# An antibody Fv against a *Cryobacterium* nuclear transport factor 2 family protein

Target sequence: MPTNFDIARAYWDAEITRDLDAIMAFYRDDATFVAPGWNLQGHDAIRGFYANASDLYPGLEVAIVHETTSGAESAFEWQSVLITSAGIRYPLRGINCMTVIGGKFAAVRSFYDTAELTSA

Starting Fv: VH: QVQLVQSGAEVKETGESLNISCKVSGNSLTSRAISWVRQMPGNGLEWMGRIFLGNSNTNYRPSFQGHVTISADKSTSTAYLQWRSLKASDTAMYYCARDDSGRLMDLGGSEAFDIWGQGTMVTVSS VL: EIVMTQSPLTLPVTPGAPASISCRSSQSLLDSYGDNYLDWYLQKPGQSPQLLIYLASKRASGVPDRFSGSGSGTDFTLKISRVEAEDVGVYYCMQRRAGYDFGQGTRLEIK

The site on this nuclear transport factor 2 family protein comprised strands and their neighboring loops and helices. In the starting complex, CDR-H3 made backbone hydrogen bonds with target Leu60 and Val62, and CDR-L3 with Gly87 and Arg89. CDR-H2 covered the loops around Pro58 and Ser85, while CDR-L1 lay over Pro91 to Arg93.

Binder residues carry the prefix H: (heavy) or L: (light), target residues carry none, and numbering is sequential along each chain. All structures, and all judgments of whether binding rose, fell or held steady, came from computation rather than measurement. Each mutant was compared with the parent sequence, the best design up to that point.

## 1. H:N57Y

H:Asn57 in CDR-H2 rested against Pro58 and Ser85. Its replacement by tyrosine gave a much poorer predicted binder. The mutant could not be placed reliably on the target, so its contacts were unknown; the ring may have been too bulky for this position.

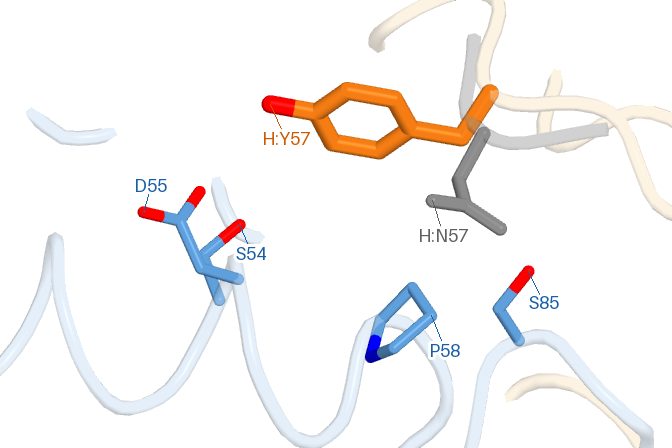
H:N57Y, overlaid on the parent's pose near Pro58 and Ser85, with the old side chain gray, the new one orange and target residues blue. Here and below, any dashes link polar atoms that lie close in one sampled model; the text follows the consensus of the predictions, so the two can differ.

## 2. H:R103Y

H:Arg103 in CDR-H3 only grazed Ile16, Leu60, Glu61 and Val62. With tyrosine there, predicted affinity was far lower, and no dependable model of the complex emerged. The arginine's sparse contacts did not explain so large a loss.

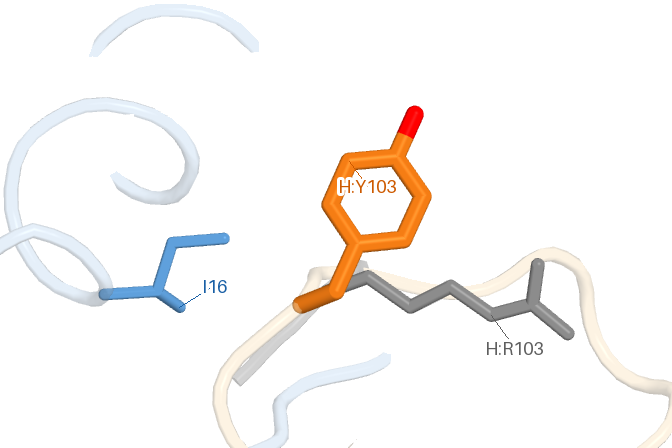
H:R103Y, shown with target Ile16.

## 3. H:S101H

H:Ser101 in CDR-H3 lay just within reach of Glu61, Ile83 and Arg89. The histidine mutant was a poorer predicted binder, although its ring packed against Glu61 and hydrogen-bonded to Arg89. Accommodating a larger polar group between charged residues possibly cost more than these contacts returned.

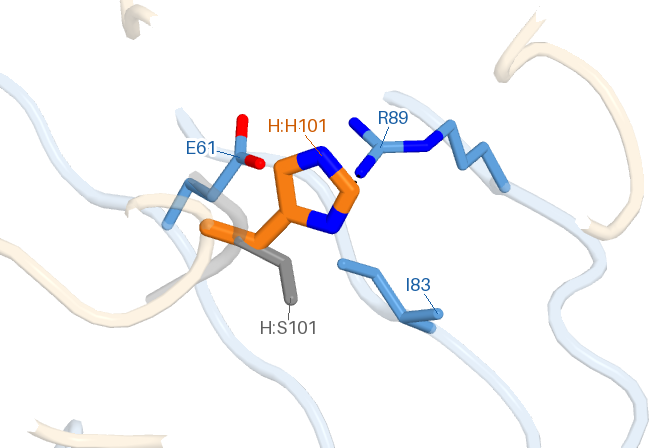
H:S101H, shown with target Glu61, Ile83 and Arg89.

## 4. H:D100G and L:Y33F

This mutant combined glycine at H:Asp100 in CDR-H3 with phenylalanine at L:Tyr33 in CDR-L1. The aspartate had scarcely touched Glu61, whereas the tyrosine had covered Pro91, Leu92 and Arg93 and hydrogen-bonded to the Arg93 backbone. Predicted affinity was much higher, and the mutant became the parent sequence.

H:Gly100 had no persistent target contact, and L:Phe33 kept the packing without the hydrogen bond. Elsewhere, H:Asn55 gained a hydrogen bond to the Pro58 backbone, and L:Tyr100 one to Arg89. Glycine may have relaxed CDR-H3, or phenylalanine may have been easier to bury, but neither replacement was tested alone.

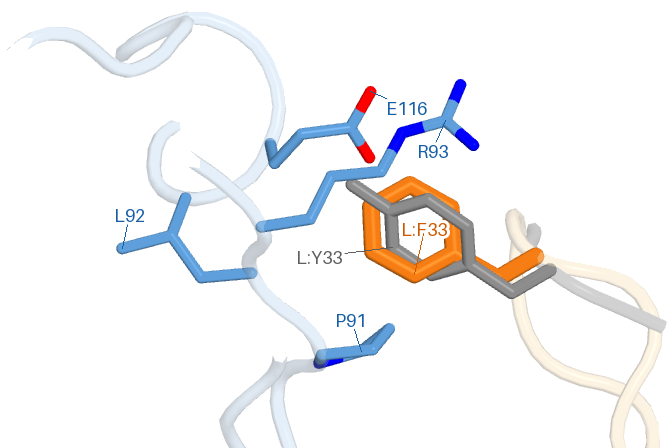
L:Y33F, shown with target Pro91, Leu92, Arg93 and Glu116.

## 5. H:M105Y

In the new parent sequence, H:Met105 in CDR-H3 brushed Val62, Ala63 and Ile64. Tyrosine made the Fv a poorer predicted binder. The ring packed against Phe5 instead, suggesting that flexible methionine was better suited to lying along the strand.

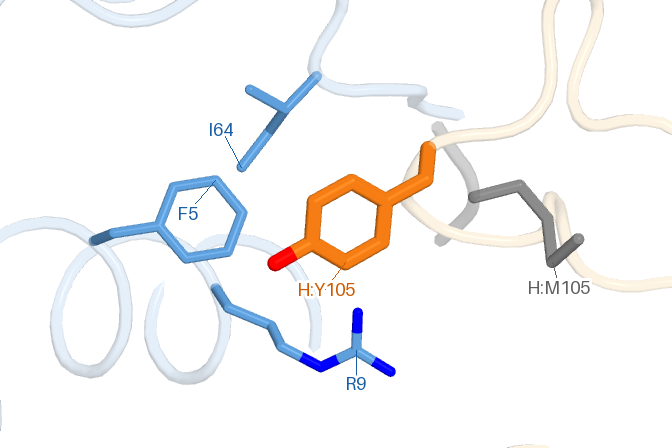
H:M105Y, shown with target Phe5, Arg9 and Ile64.

## 6. L:F33H

Histidine replaced L:Phe33, which lay across Pro91, Leu92 and Arg93. Predicted affinity was far lower. Histidine retained those partners and added packing and a hydrogen bond with Glu116, but CDR-H2 lost its Ile83 contact and its hydrogen bonds to Pro58 and Ser85. A polar ring probably suited this patch less well and shifted the Fv.

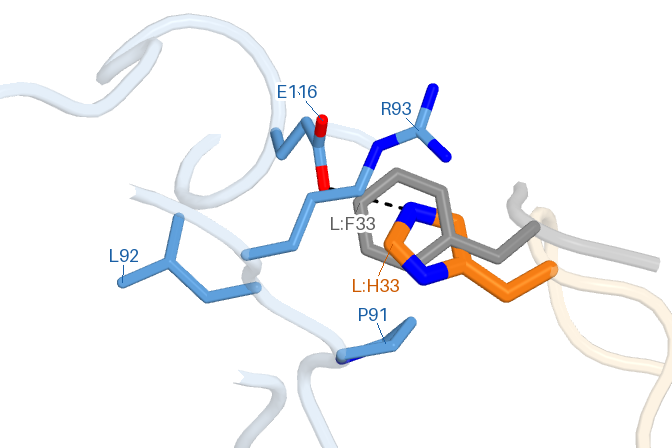
L:F33H, shown with target Pro91, Leu92, Arg93 and Glu116.

## 7. H:N55D

H:Asn55 in CDR-H2 packed against Pro58 and hydrogen-bonded to its backbone. The similarly shaped aspartate gave a much poorer predicted binder. It only skimmed Arg18, Ser54 and Pro58, while H:Phe52 left Ile83 and H:Asn57 left Ser85; new contacts elsewhere did not compensate. The likely cause was that a carboxylate, unlike an amide, cannot donate a hydrogen bond to a backbone carbonyl.

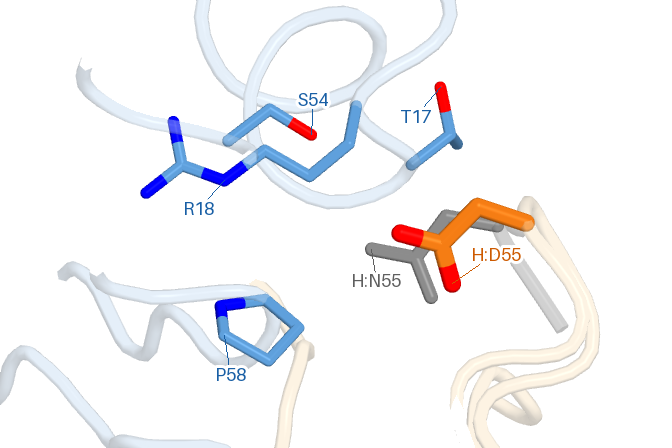
H:N55D, shown with target Thr17, Arg18, Ser54 and Pro58.

## 8. L:F33L

The ring of L:Phe33, spanning Pro91 to Arg93, was exchanged for a branched leucine. This mutant was a far poorer predicted binder. Leucine reached Pro91 and Arg93 but not Leu92. Although H:Arg32 gained a salt bridge with Glu61, the hydrogen bonds from H:Asn55, L:Ser32 and L:Tyr100 disappeared. Hydrophobicity apparently could not substitute for a broad, flat ring.

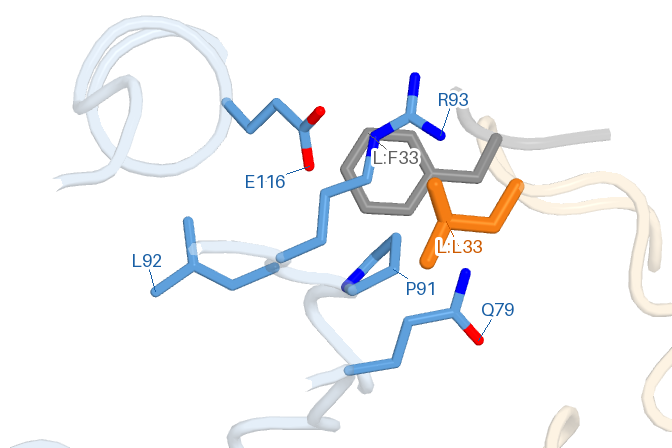
L:F33L, shown with target residues including Pro91, Leu92 and Arg93.

## 9. L:S32I

L:Ser32 in CDR-L1 formed a hydrogen bond with Glu116. On replacement by isoleucine, predicted affinity was much lower, and the binding orientation was uncertain. Removing the hydroxyl and putting a nonpolar branch beside a carboxylate were plausible causes.

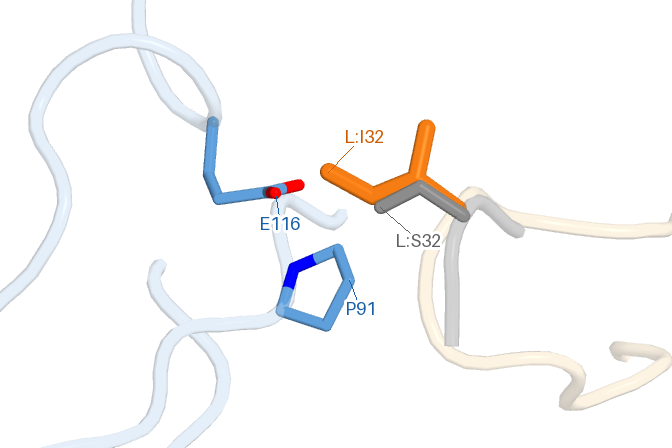
L:S32I, overlaid on the parent's pose near target Pro91 and Glu116.

## 10. H:D106L

H:Asp106 in CDR-H3 made only glancing contact with Ala63. The leucine mutant was a much poorer predicted binder. Its contact with Ala63 was equally faint, but H:Asn55, H:Asn57 and L:Tyr100 lost hydrogen bonds to the target. The aspartate may therefore have acted indirectly, by supporting the loop's shape.

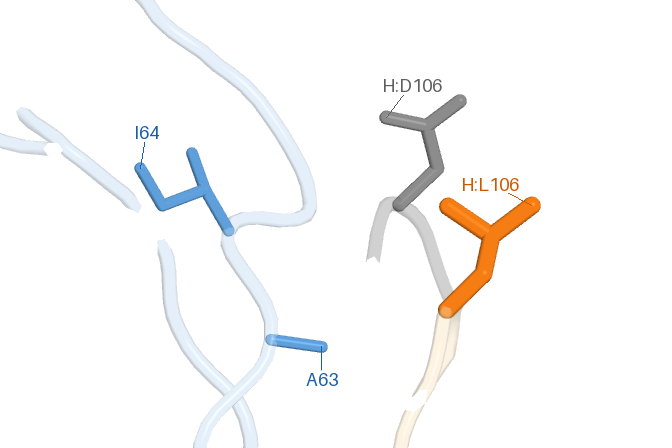
H:D106L, shown with target Ala63 and Ile64.

## 11. H:S31G and H:R103V

Glycine replaced H:Ser31 in CDR-H1, which lightly touched Ile16 and Thr17, and valine replaced H:Arg103, which grazed Ile16 and Val62. Predicted affinity was lower. Glycine kept the same faint contacts and valine packed against Asp13, while L:Tyr100 lost its hydrogen bond to Arg89. Together with H:R103Y, this hinted at a role for the arginine, although the paired replacements could not be separated.

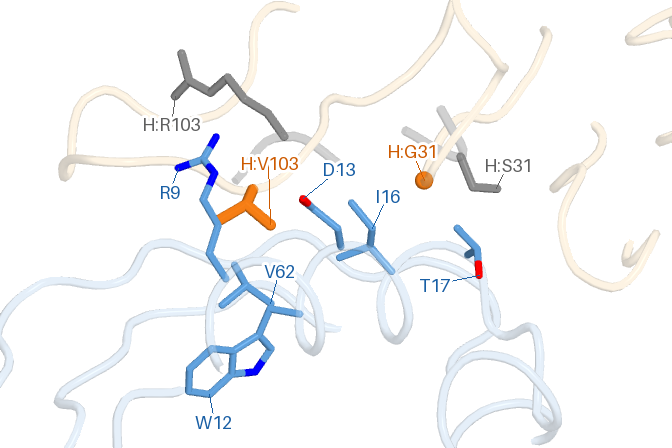
H:S31G and H:R103V, shown with target residues including Asp13, Ile16, Thr17 and Val62.

## 12. L:F33R

Arginine was introduced where L:Phe33 covered Pro91, Leu92 and Arg93. The result was a far poorer predicted binder. Arginine hydrogen-bonded to the backbones of Ser80 and Leu92 but packed only against Pro91. Despite some gains elsewhere, CDR-H2 lost contacts, including the hydrogen bond to Pro58. As with histidine, new polar bonds seemed a poor exchange for a nonpolar ring.

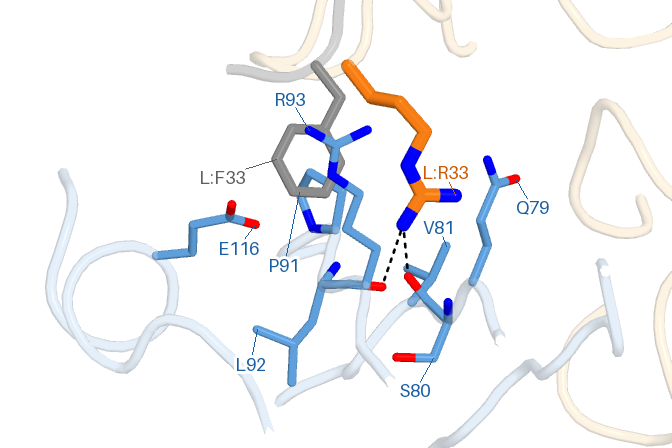
L:F33R, shown with target residues including Ser80, Pro91, Leu92 and Arg93.

## 13. H:G54Y

H:Gly54 in CDR-H2 barely reached Thr17. Predicted affinity was lower with tyrosine. The ring packed against Thr17, but H:Phe52 lost its packing with Ile83, H:Asn59 its packing with Ser85, and H:Asn55 its hydrogen bond to Pro58. The added bulk probably displaced the loop.

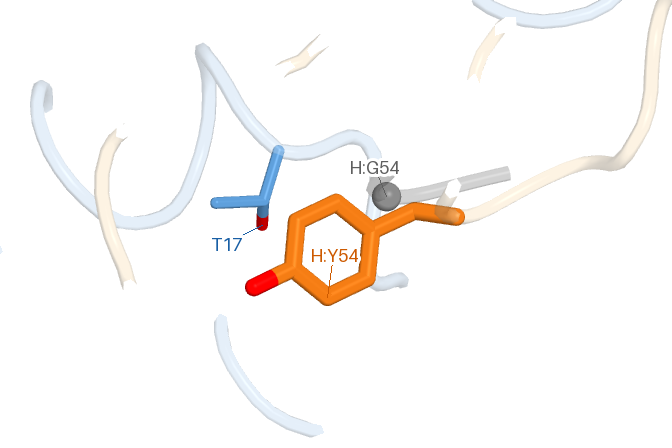
H:G54Y, shown with target Thr17.

## 14. H:F52I and L:D31Y

Isoleucine replaced H:Phe52 in CDR-H2, which sat against Pro58, Gly59 and Ile83, and tyrosine replaced L:Asp31 in CDR-L1, which rested on Pro91. Predicted affinity was far lower, and the complex could not be modelled with confidence. Either replacement, or both, could have disrupted packing.

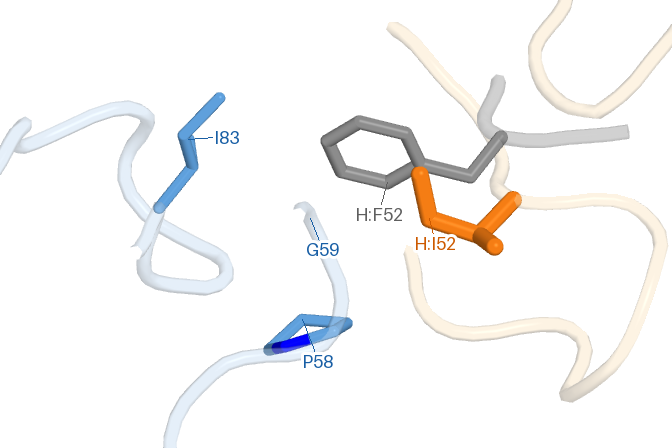
H:F52I, shown with target Pro58, Gly59 and Ile83.

## 15. H:A112G

H:Ala112 in CDR-H3 had no lasting contact with the target. The glycine mutant was a better predicted binder and became the parent sequence. Glycine made no steady contact either, but H:Leu104 gained packing against Ile16, and H:Met105 gained packing against Glu61 and a backbone hydrogen bond with Val62. Meanwhile H:Phe52 left Ile83, and Arg89 lost its salt bridge with H:Asp99 and its hydrogen bond with L:Tyr100. Removing the methyl group may have let CDR-H3 settle more closely along the target strand.

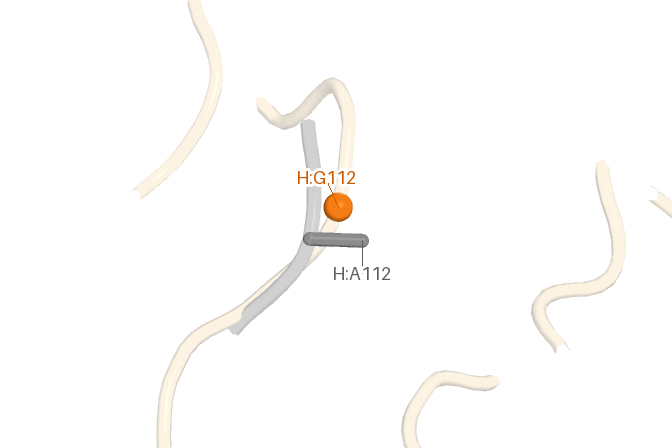
H:A112G, with no target residue close enough to be drawn.

## The resulting design and the target's preferences

The best design carried H:D100G, H:A112G and L:Y33F. It was a far better predicted binder than the starting Fv, and its interface was modelled with confidence.

Final Fv: VH: QVQLVQSGAEVKETGESLNISCKVSGNSLTSRAISWVRQMPGNGLEWMGRIFLGNSNTNYRPSFQGHVTISADKSTSTAYLQWRSLKASDTAMYYCARDGSGRLMDLGGSEGFDIWGQGTMVTVSS VL: EIVMTQSPLTLPVTPGAPASISCRSSQSLLDSFGDNYLDWYLQKPGQSPQLLIYLASKRASGVPDRFSGSGSGTDFTLKISRVEAEDVGVYYCMQRRAGYDFGQGTRLEIK

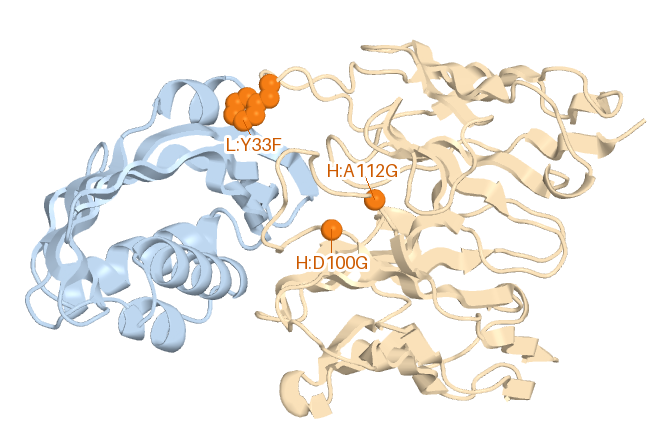
The final complex, with the target pale blue, the binder pale orange and side chains that differ from the start as orange spheres.

The predictions favored an interface built on backbone pairing: H:Gly102 and H:Met105 with Leu60 and Val62, and L:Arg97 and L:Gly99 with Arg89 and Gly87. Aliphatic side chains at H:104, H:105 and H:107 packed alongside. Around this core, the preferred residues were a nonpolar aromatic at L:33 over Pro91 to Arg93, a small hydrogen-bond donor at L:32 facing Glu116, and neutral amides at H:55 and H:57 against Pro58 and Ser85. Away from direct contact, glycine was favored at H:112 and possibly at H:100, while H:Arg103 and H:Asp106 appeared worth keeping despite their faint contacts.

The predictions disfavored bulky rings at H:54, H:57, H:101, H:103 and H:105, a negative charge at H:55, and histidine, leucine or arginine at L:33. New side-chain contacts often accompanied lower predicted affinity, particularly when CDR-H2 lost part of its hold on the target.